# Side-chain requirements for a minibinder against a citrate (Re)-synthase Cache domain

The Cache domain of citrate (Re)-synthase from *Syntrophus aciditrophicus* posed a problem of mixed chemistry: its strands and loops combine nonpolar side chains with charged ones, which are costly to remove from water. Variants of an 82-residue helical minibinder were ranked against this surface, each made from the running best and compared with it. All structures were computed, and the differences in binding reflect a model's rating of each predicted interface, with nothing measured.

Target sequence: VMQRFIEEYPSIQFAYVVDMNGKKTTRNITNIVDRAKYENYGVGTDQSDREWFIKPLQTGKLHVTDFYISKMTGALCFTVSEPITDDNDDMVGIFGVDIRVEDLV

Starting binder sequence: SDDAARARRRKLSEKELLGEIIQATANVIHGFVRNYRRASRRLGGGATDDVTSDAAMAALMRSRRMRRLMLLLEEFERRRRQ

Modelled complex:
């Protein structure tokens, strides 16, 4: 049901999970227009140099990046990210969501 | 009501709308993490994987917090088309 709303409102570019080493471990959740093309983009790759990975890992808290150019799409975007924790409050990965903002500027 | 909420969103300045989108996105992410922990416990996993992530996302996609984010993005897209 909500899949249709995401399909009509493409400002959410991607959602993804990486492990503690910055390796992307899941396929991307993406808008449906290009889903088959992008859902496996970067799986297994090292994302440990990205602000959305580094900052929440360092702080233990949710982070909002400045605007940057998406490596996946070339569009201007920002990312909100947060550590994923287990029941012992140990981090097991980072969850991130990219918001496309190219039309804001 | 839905009409009152839509009217409130239409009154936001562009800066306010962006701030609301950021906050709503943060709430969605927080909900994902909570759902992930619950799914991980149920499935016995300790590491990130597609099955646990898909379960967490499926529950989140039905949530009020996701609905709110989508409505804010709808207003953002409406302004872009004008």
């Amino acid at each position: 049901v909500m899949q249709r709303f995401i399909e009509e409102y493409p400002s959410i570019q991607f959602a993804y999970v990486v492990d503690m080493n910055g390796k992307k471990t899941t396929r991307n959740i993406t808008n449906i227009v290009d889903r088959a093309k992008y859902e496996n983009y970067g799986v297994g790759t090292d994302q440990s140099d990205r602000e959305w990975f580094i900052k929440p890992l360092q702080t233990g808290k949710l982070h909002v990046t400045d605007f940057y150019i998406s490596k996946m799409t070339g569009a201007l975007c920002f990312t909100v990210s947060e550590p994923i924790t287990d029941d012992n409050d140990d981090m097991v990965g980072i969850f991130g969501v990219d918001i496309r903002v190219e039309d804001l500027v | 009501s839905d009409d009152a909420a839509r009217a409130r969103r239409r009154k936001l300045s562009e800066k306010e709308l962006l701030g609301e989108i950021i906050q709503a996105t943060a709430n969605v992410i927080h909900g994902f993490v909570r759902n992930y922990r619950r799914a991980s416990r149920r499935l016995g996993g300790g590491a990130t994987d597609d099955v646990t992530s898909d379960a967490a996302m499926a529950a989140l996609m039905r949530s009020r917090r996701m609905r709110r984010l989508m409505l804010l993005l709808e207003e953002f897209e409406r302004r872009r088309r004008q």

## Helices 2, 3 and 4

The first candidate placed A26F and Y36W in binder helix 2. The starting design had no reliable placement on the target, so the old residues had no assignable contacts. The pair was predicted to be probably harmful. The new complex was also uncertain and offered no explanation.

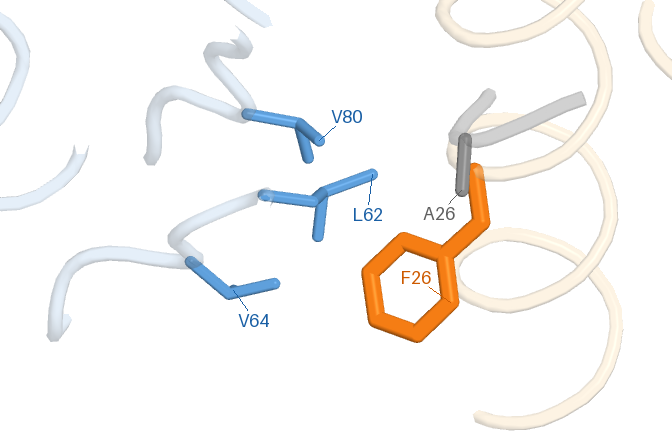
Binder change A26F, with the old side chain in gray, the new one in orange, and target L62, V64 and V80 in blue. In every panel, a dashed line is a polar contact in that particular model; a bond that most other predictions lack is treated as absent in the text.

The second candidate combined I29R in helix 2 with M57I in helix 3, again replacing residues of unknown contacts. Predicted affinity decreased. No dependable binding mode emerged to show why, and the start remained the running best.

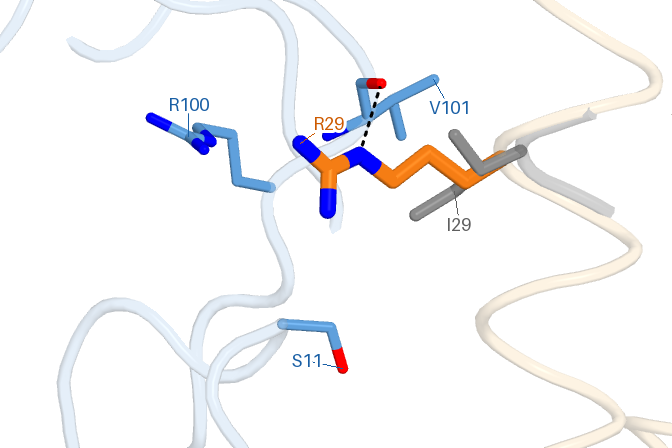
I29R near target S11, R100 and V101, with the old binder laid onto the new pose.

F76L replaced an aromatic residue in helix 4 whose partners were likewise undefined. It was predicted to be helpful and was carried forward. The binder now took a defined position, although L76 only grazed target S11, R100 and V101. A smaller side chain may have been easier to accommodate, but such faint contacts explained little.

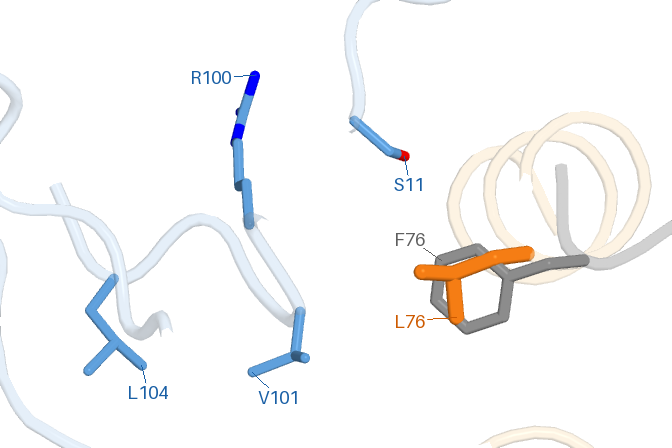
F76L beside target S11, R100, V101 and L104.

## The acidic strand and loop

R37L and M57F were made together. Binder R37 had formed salt bridges with target D87 and D89 and hydrogen bonds to the backbone of D86 and D87, while binder M57 rested on target I29 and F95. Predicted affinity fell. In a shifted pose, L37 lay against target T85 and D86, and F57 against target M2, F5 and I29. Lost charge pairing or the added ring could have been responsible.

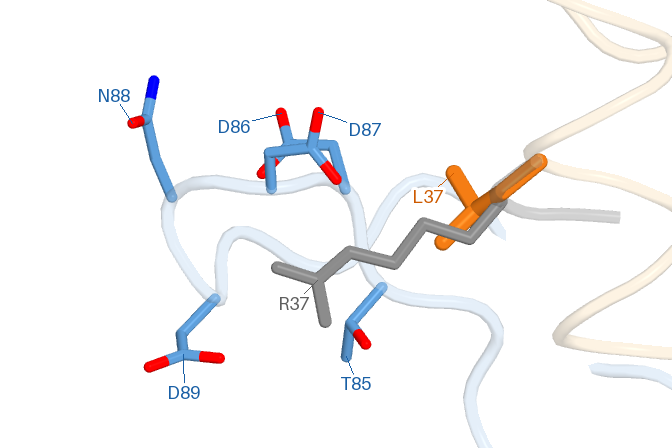
R37L and the target segment from T85 to D89.

H30V and V33K altered a histidine hydrogen-bonded to target E82 and a valine seated against target E82 and I84. This candidate was predicted to be very harmful and could no longer be placed reliably. Valine cannot make side-chain hydrogen bonds and lysine is costly to bury, so either change may have contributed.

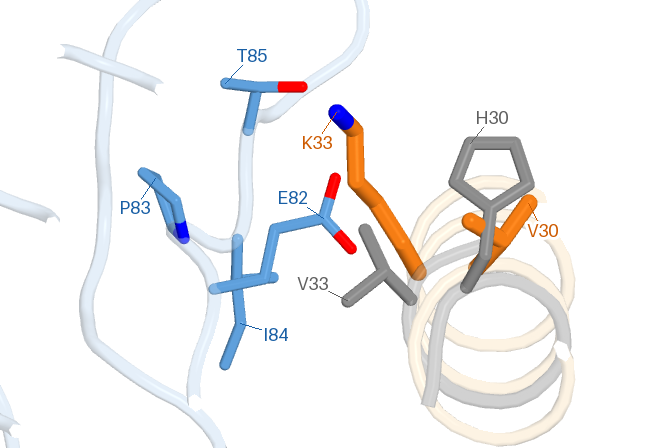
H30V and V33K with target E82, P83, I84 and T85.

## Helix 4 and the central strands

L76V shortened the leucine that lightly brushed target S11, R100 and V101. Predicted affinity was essentially unchanged, and leucine was retained. Valine met target D103 and L104 while other contacts came and went, suggesting that either aliphatic residue suited this position.

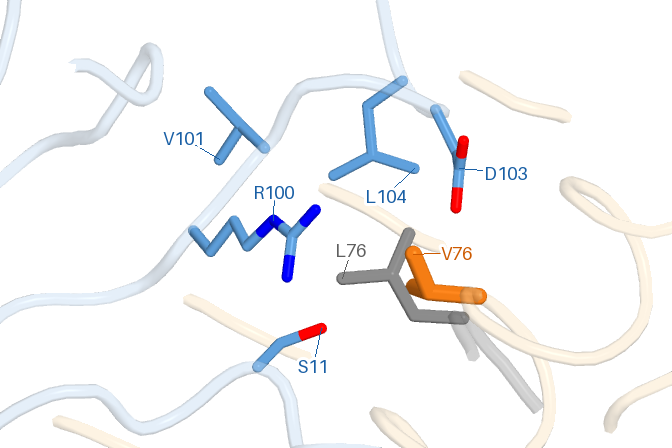
L76V among target S11, R100, V101, D103 and L104.

Another candidate paired I29R with E77H. Binder I29 had packed against target V80, E82, F95 and V97, and binder E77 had touched target P10 and hydrogen-bonded to S11. Predicted affinity decreased sharply, and the pose became uncertain. A long, charged arginine plausibly clashed with the largely nonpolar patch, although its effect was not separated from that of E77H.

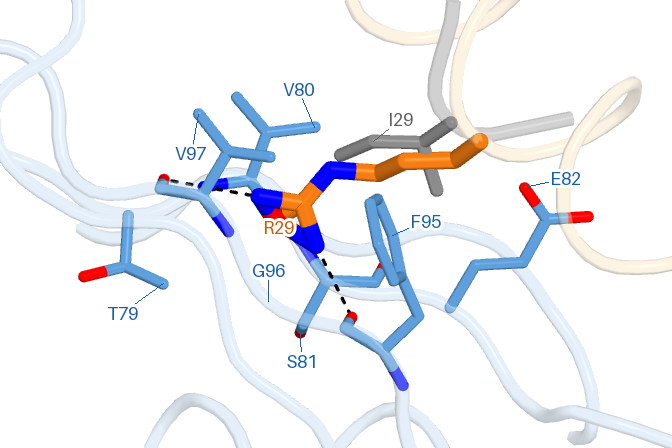
I29R with target residues including V80, E82, F95 and V97.

M70L and L73Y changed the binder methionine that contacted target Y9 and the leucine that contacted target S11, I12 and I99. The predicted harm was large, and no trustworthy pose remained. Tyrosine may have been too bulky here, but a cost from M70L could not be excluded.

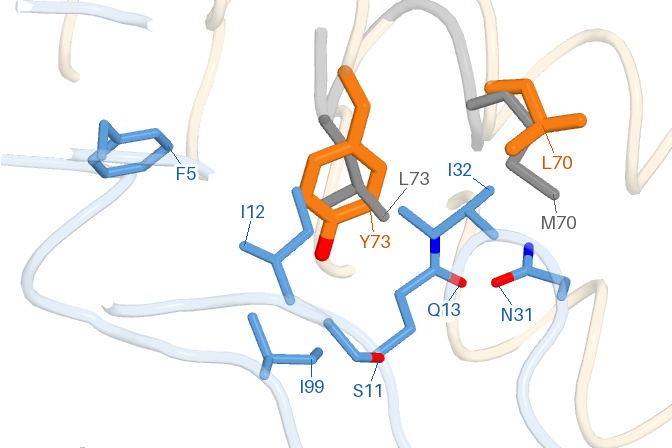
M70L and L73Y with target residues including F5, S11, I12 and I99.

## The strand face and its margins

Y36M removed a helix 2 ring that had lain against target I84. The change was predicted to be harmful. Methionine found no stable partner, and binder H30 lost a hydrogen bond, and V33 its packing, with target E82. The rigid ring had probably helped to seat this part of the helix.

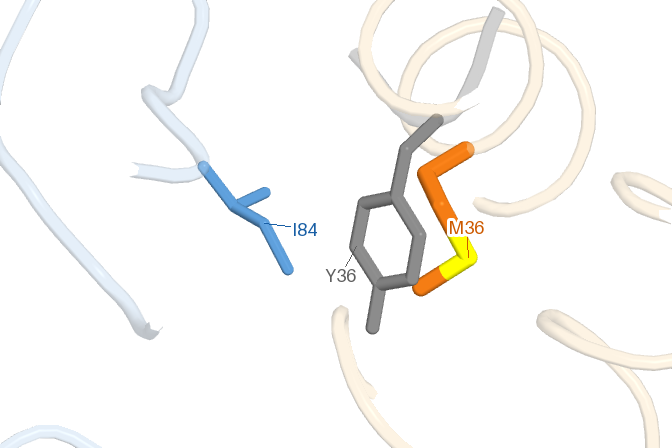
Y36M beside target I84.

I21V and I29V each removed one carbon. Binder I21 had scarcely reached target F78 and I99, whereas binder I29 sat on target V80, E82, F95 and V97. Predicted affinity increased greatly, and both changes entered the running best. V21 remained peripheral, but V29 kept the old partners and added target L62 and S81; binder L18, T25 and T48 also gained packing. The smaller side chains may have let helix 2 settle closer, though neither change was tested alone.

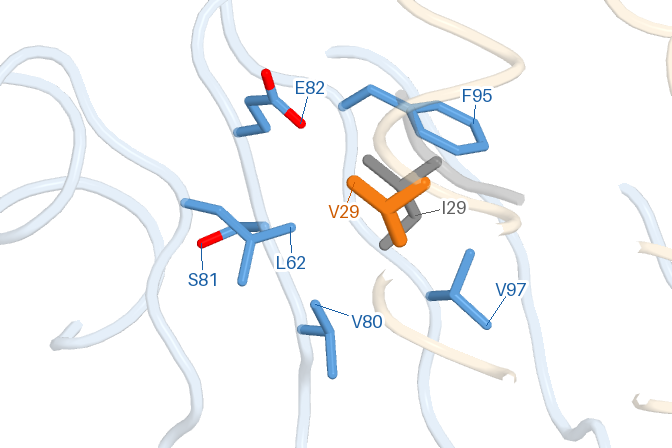
I29V among target L62, V80, S81, E82, F95 and V97.

G46M and L73E replaced a loop glycine that skimmed target V92 and the leucine resting on target I12 and I99. The pair was predicted to be harmless but was not adopted. M46 had no consistent partner, while E73 hydrogen-bonded to target Q13, perhaps offsetting the lost nonpolar packing.

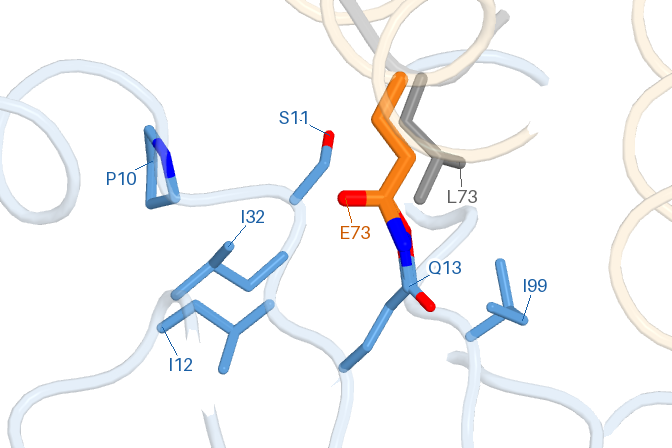
L73E with target residues including I12, Q13 and I99.

H30S shortened the histidine that both touched and hydrogen-bonded to target E82. Predicted affinity held steady, and histidine stayed. Serine also bonded to that glutamate, suggesting that a polar partner mattered more than the ring.

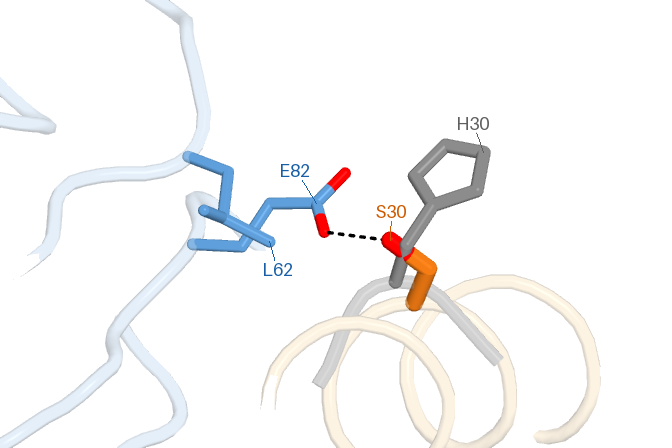
H30S beside target L62 and E82.

A26I was combined with L76V; the alanine had touched target L62, and the leucine target L104. A slight increase in predicted affinity made this candidate the running best. I26 extended across target L62, V64 and V80, while V76 kept the contact with target L104. Because L76V had been neutral in an earlier background, fuller nonpolar packing by isoleucine was the likelier cause, though an unproven one.

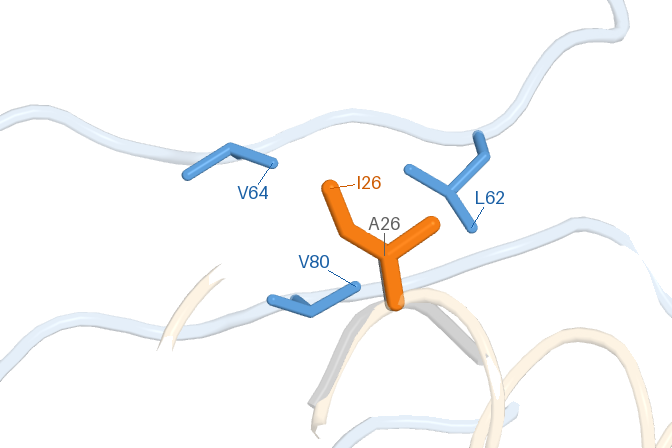
A26I with target L62, V64 and V80.

## The rim of the interface

L17V and T48F changed a leucine lying on target L104 and a loop threonine lying on target V17 and V92. The predicted effect was neutral, and neither was kept. Binder V17 lost steady contact, whereas F48 added target T26 to the threonine's partners, so gains and losses may have cancelled.

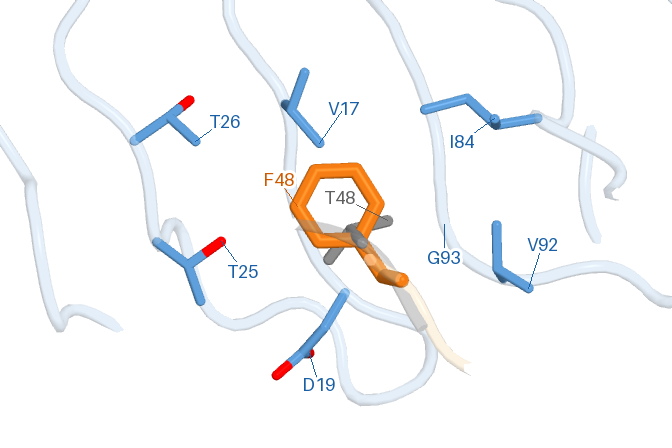
T48F with target residues including V17, T26 and V92.

V21T and N35D altered a valine that now reached target L104 and an asparagine without a regular partner. They were predicted to be harmless, leaving the running best in place. T21 only brushed target I99 and D35 stayed unengaged, so the added polarity probably incurred little burial cost.

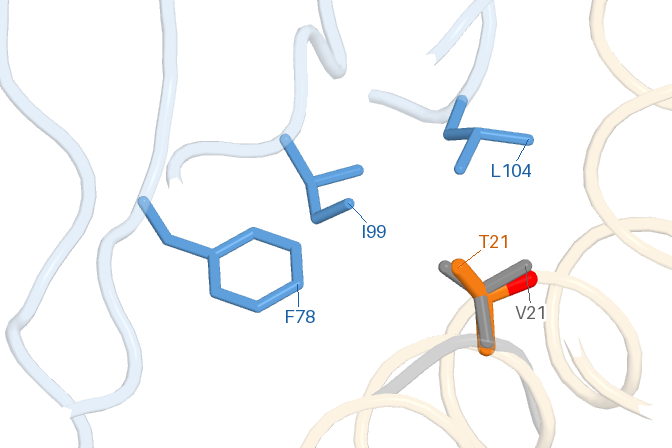
V21T near target F78, I99 and L104.

D50Q and D54V removed two helix 3 charges, the first marginally in contact with target T25 and T26, the second with target M2. Predicted affinity hardly moved, and the pair was set aside. Q50 skimmed target T26 and V54 had no lasting contact, consistent with a minor role for both positions.

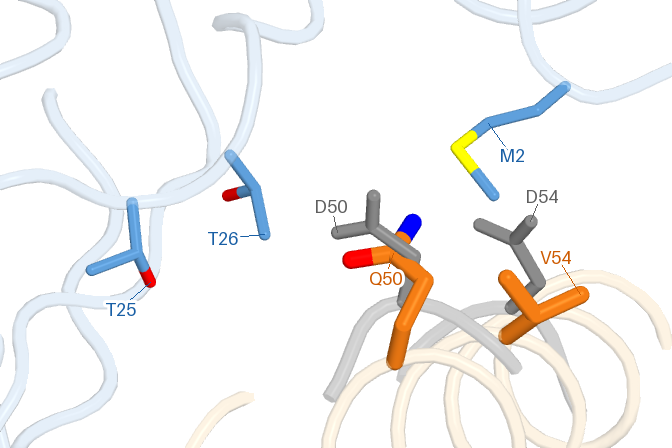
D50Q and D54V near target M2, T25 and T26.

## The assembled interface

The best design overall carried I21V, A26I, I29V and F76V, the last by way of leucine, and its predicted affinity was far above that of the start.

Final binder sequence: SDDAARARRRKLSEKELLGEVIQATINVVHGFVRNYRRASRRLGGGATDDVTSDAAMAALMRSRRMRRLMLLLEEVERRRRQ

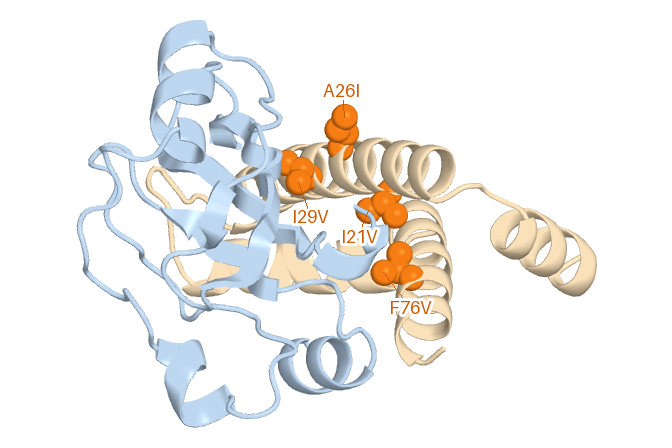
The final complex, with the target in pale blue, the binder in pale orange and the side chains that differ from the start as orange spheres.

The predictions favored a helix 2 that laid compact, branched side chains on the target's strands: isoleucine at binder position 26 against target L62, V64 and V80, and valine at 29 and 33 across target V80 to I84, with position 29 also reaching F95 and V97. Around this core they favored a hydrogen-bonding residue at 30 for target E82, tyrosine at 36 for target I84, and probably arginine at 37 for the acidic loop. Binder M57, M70 and L73 supplied flanking packing, and leucine or valine suited position 76, while the rim tolerated varied chemistry.

The predictions argued against replacing the ring at 36 with methionine. They also disfavored candidates with long positive side chains at 29 or 33, nonpolar residues at 30 or 37, or aromatic bulk at 57 or 73, although each of these cautions rested on paired changes.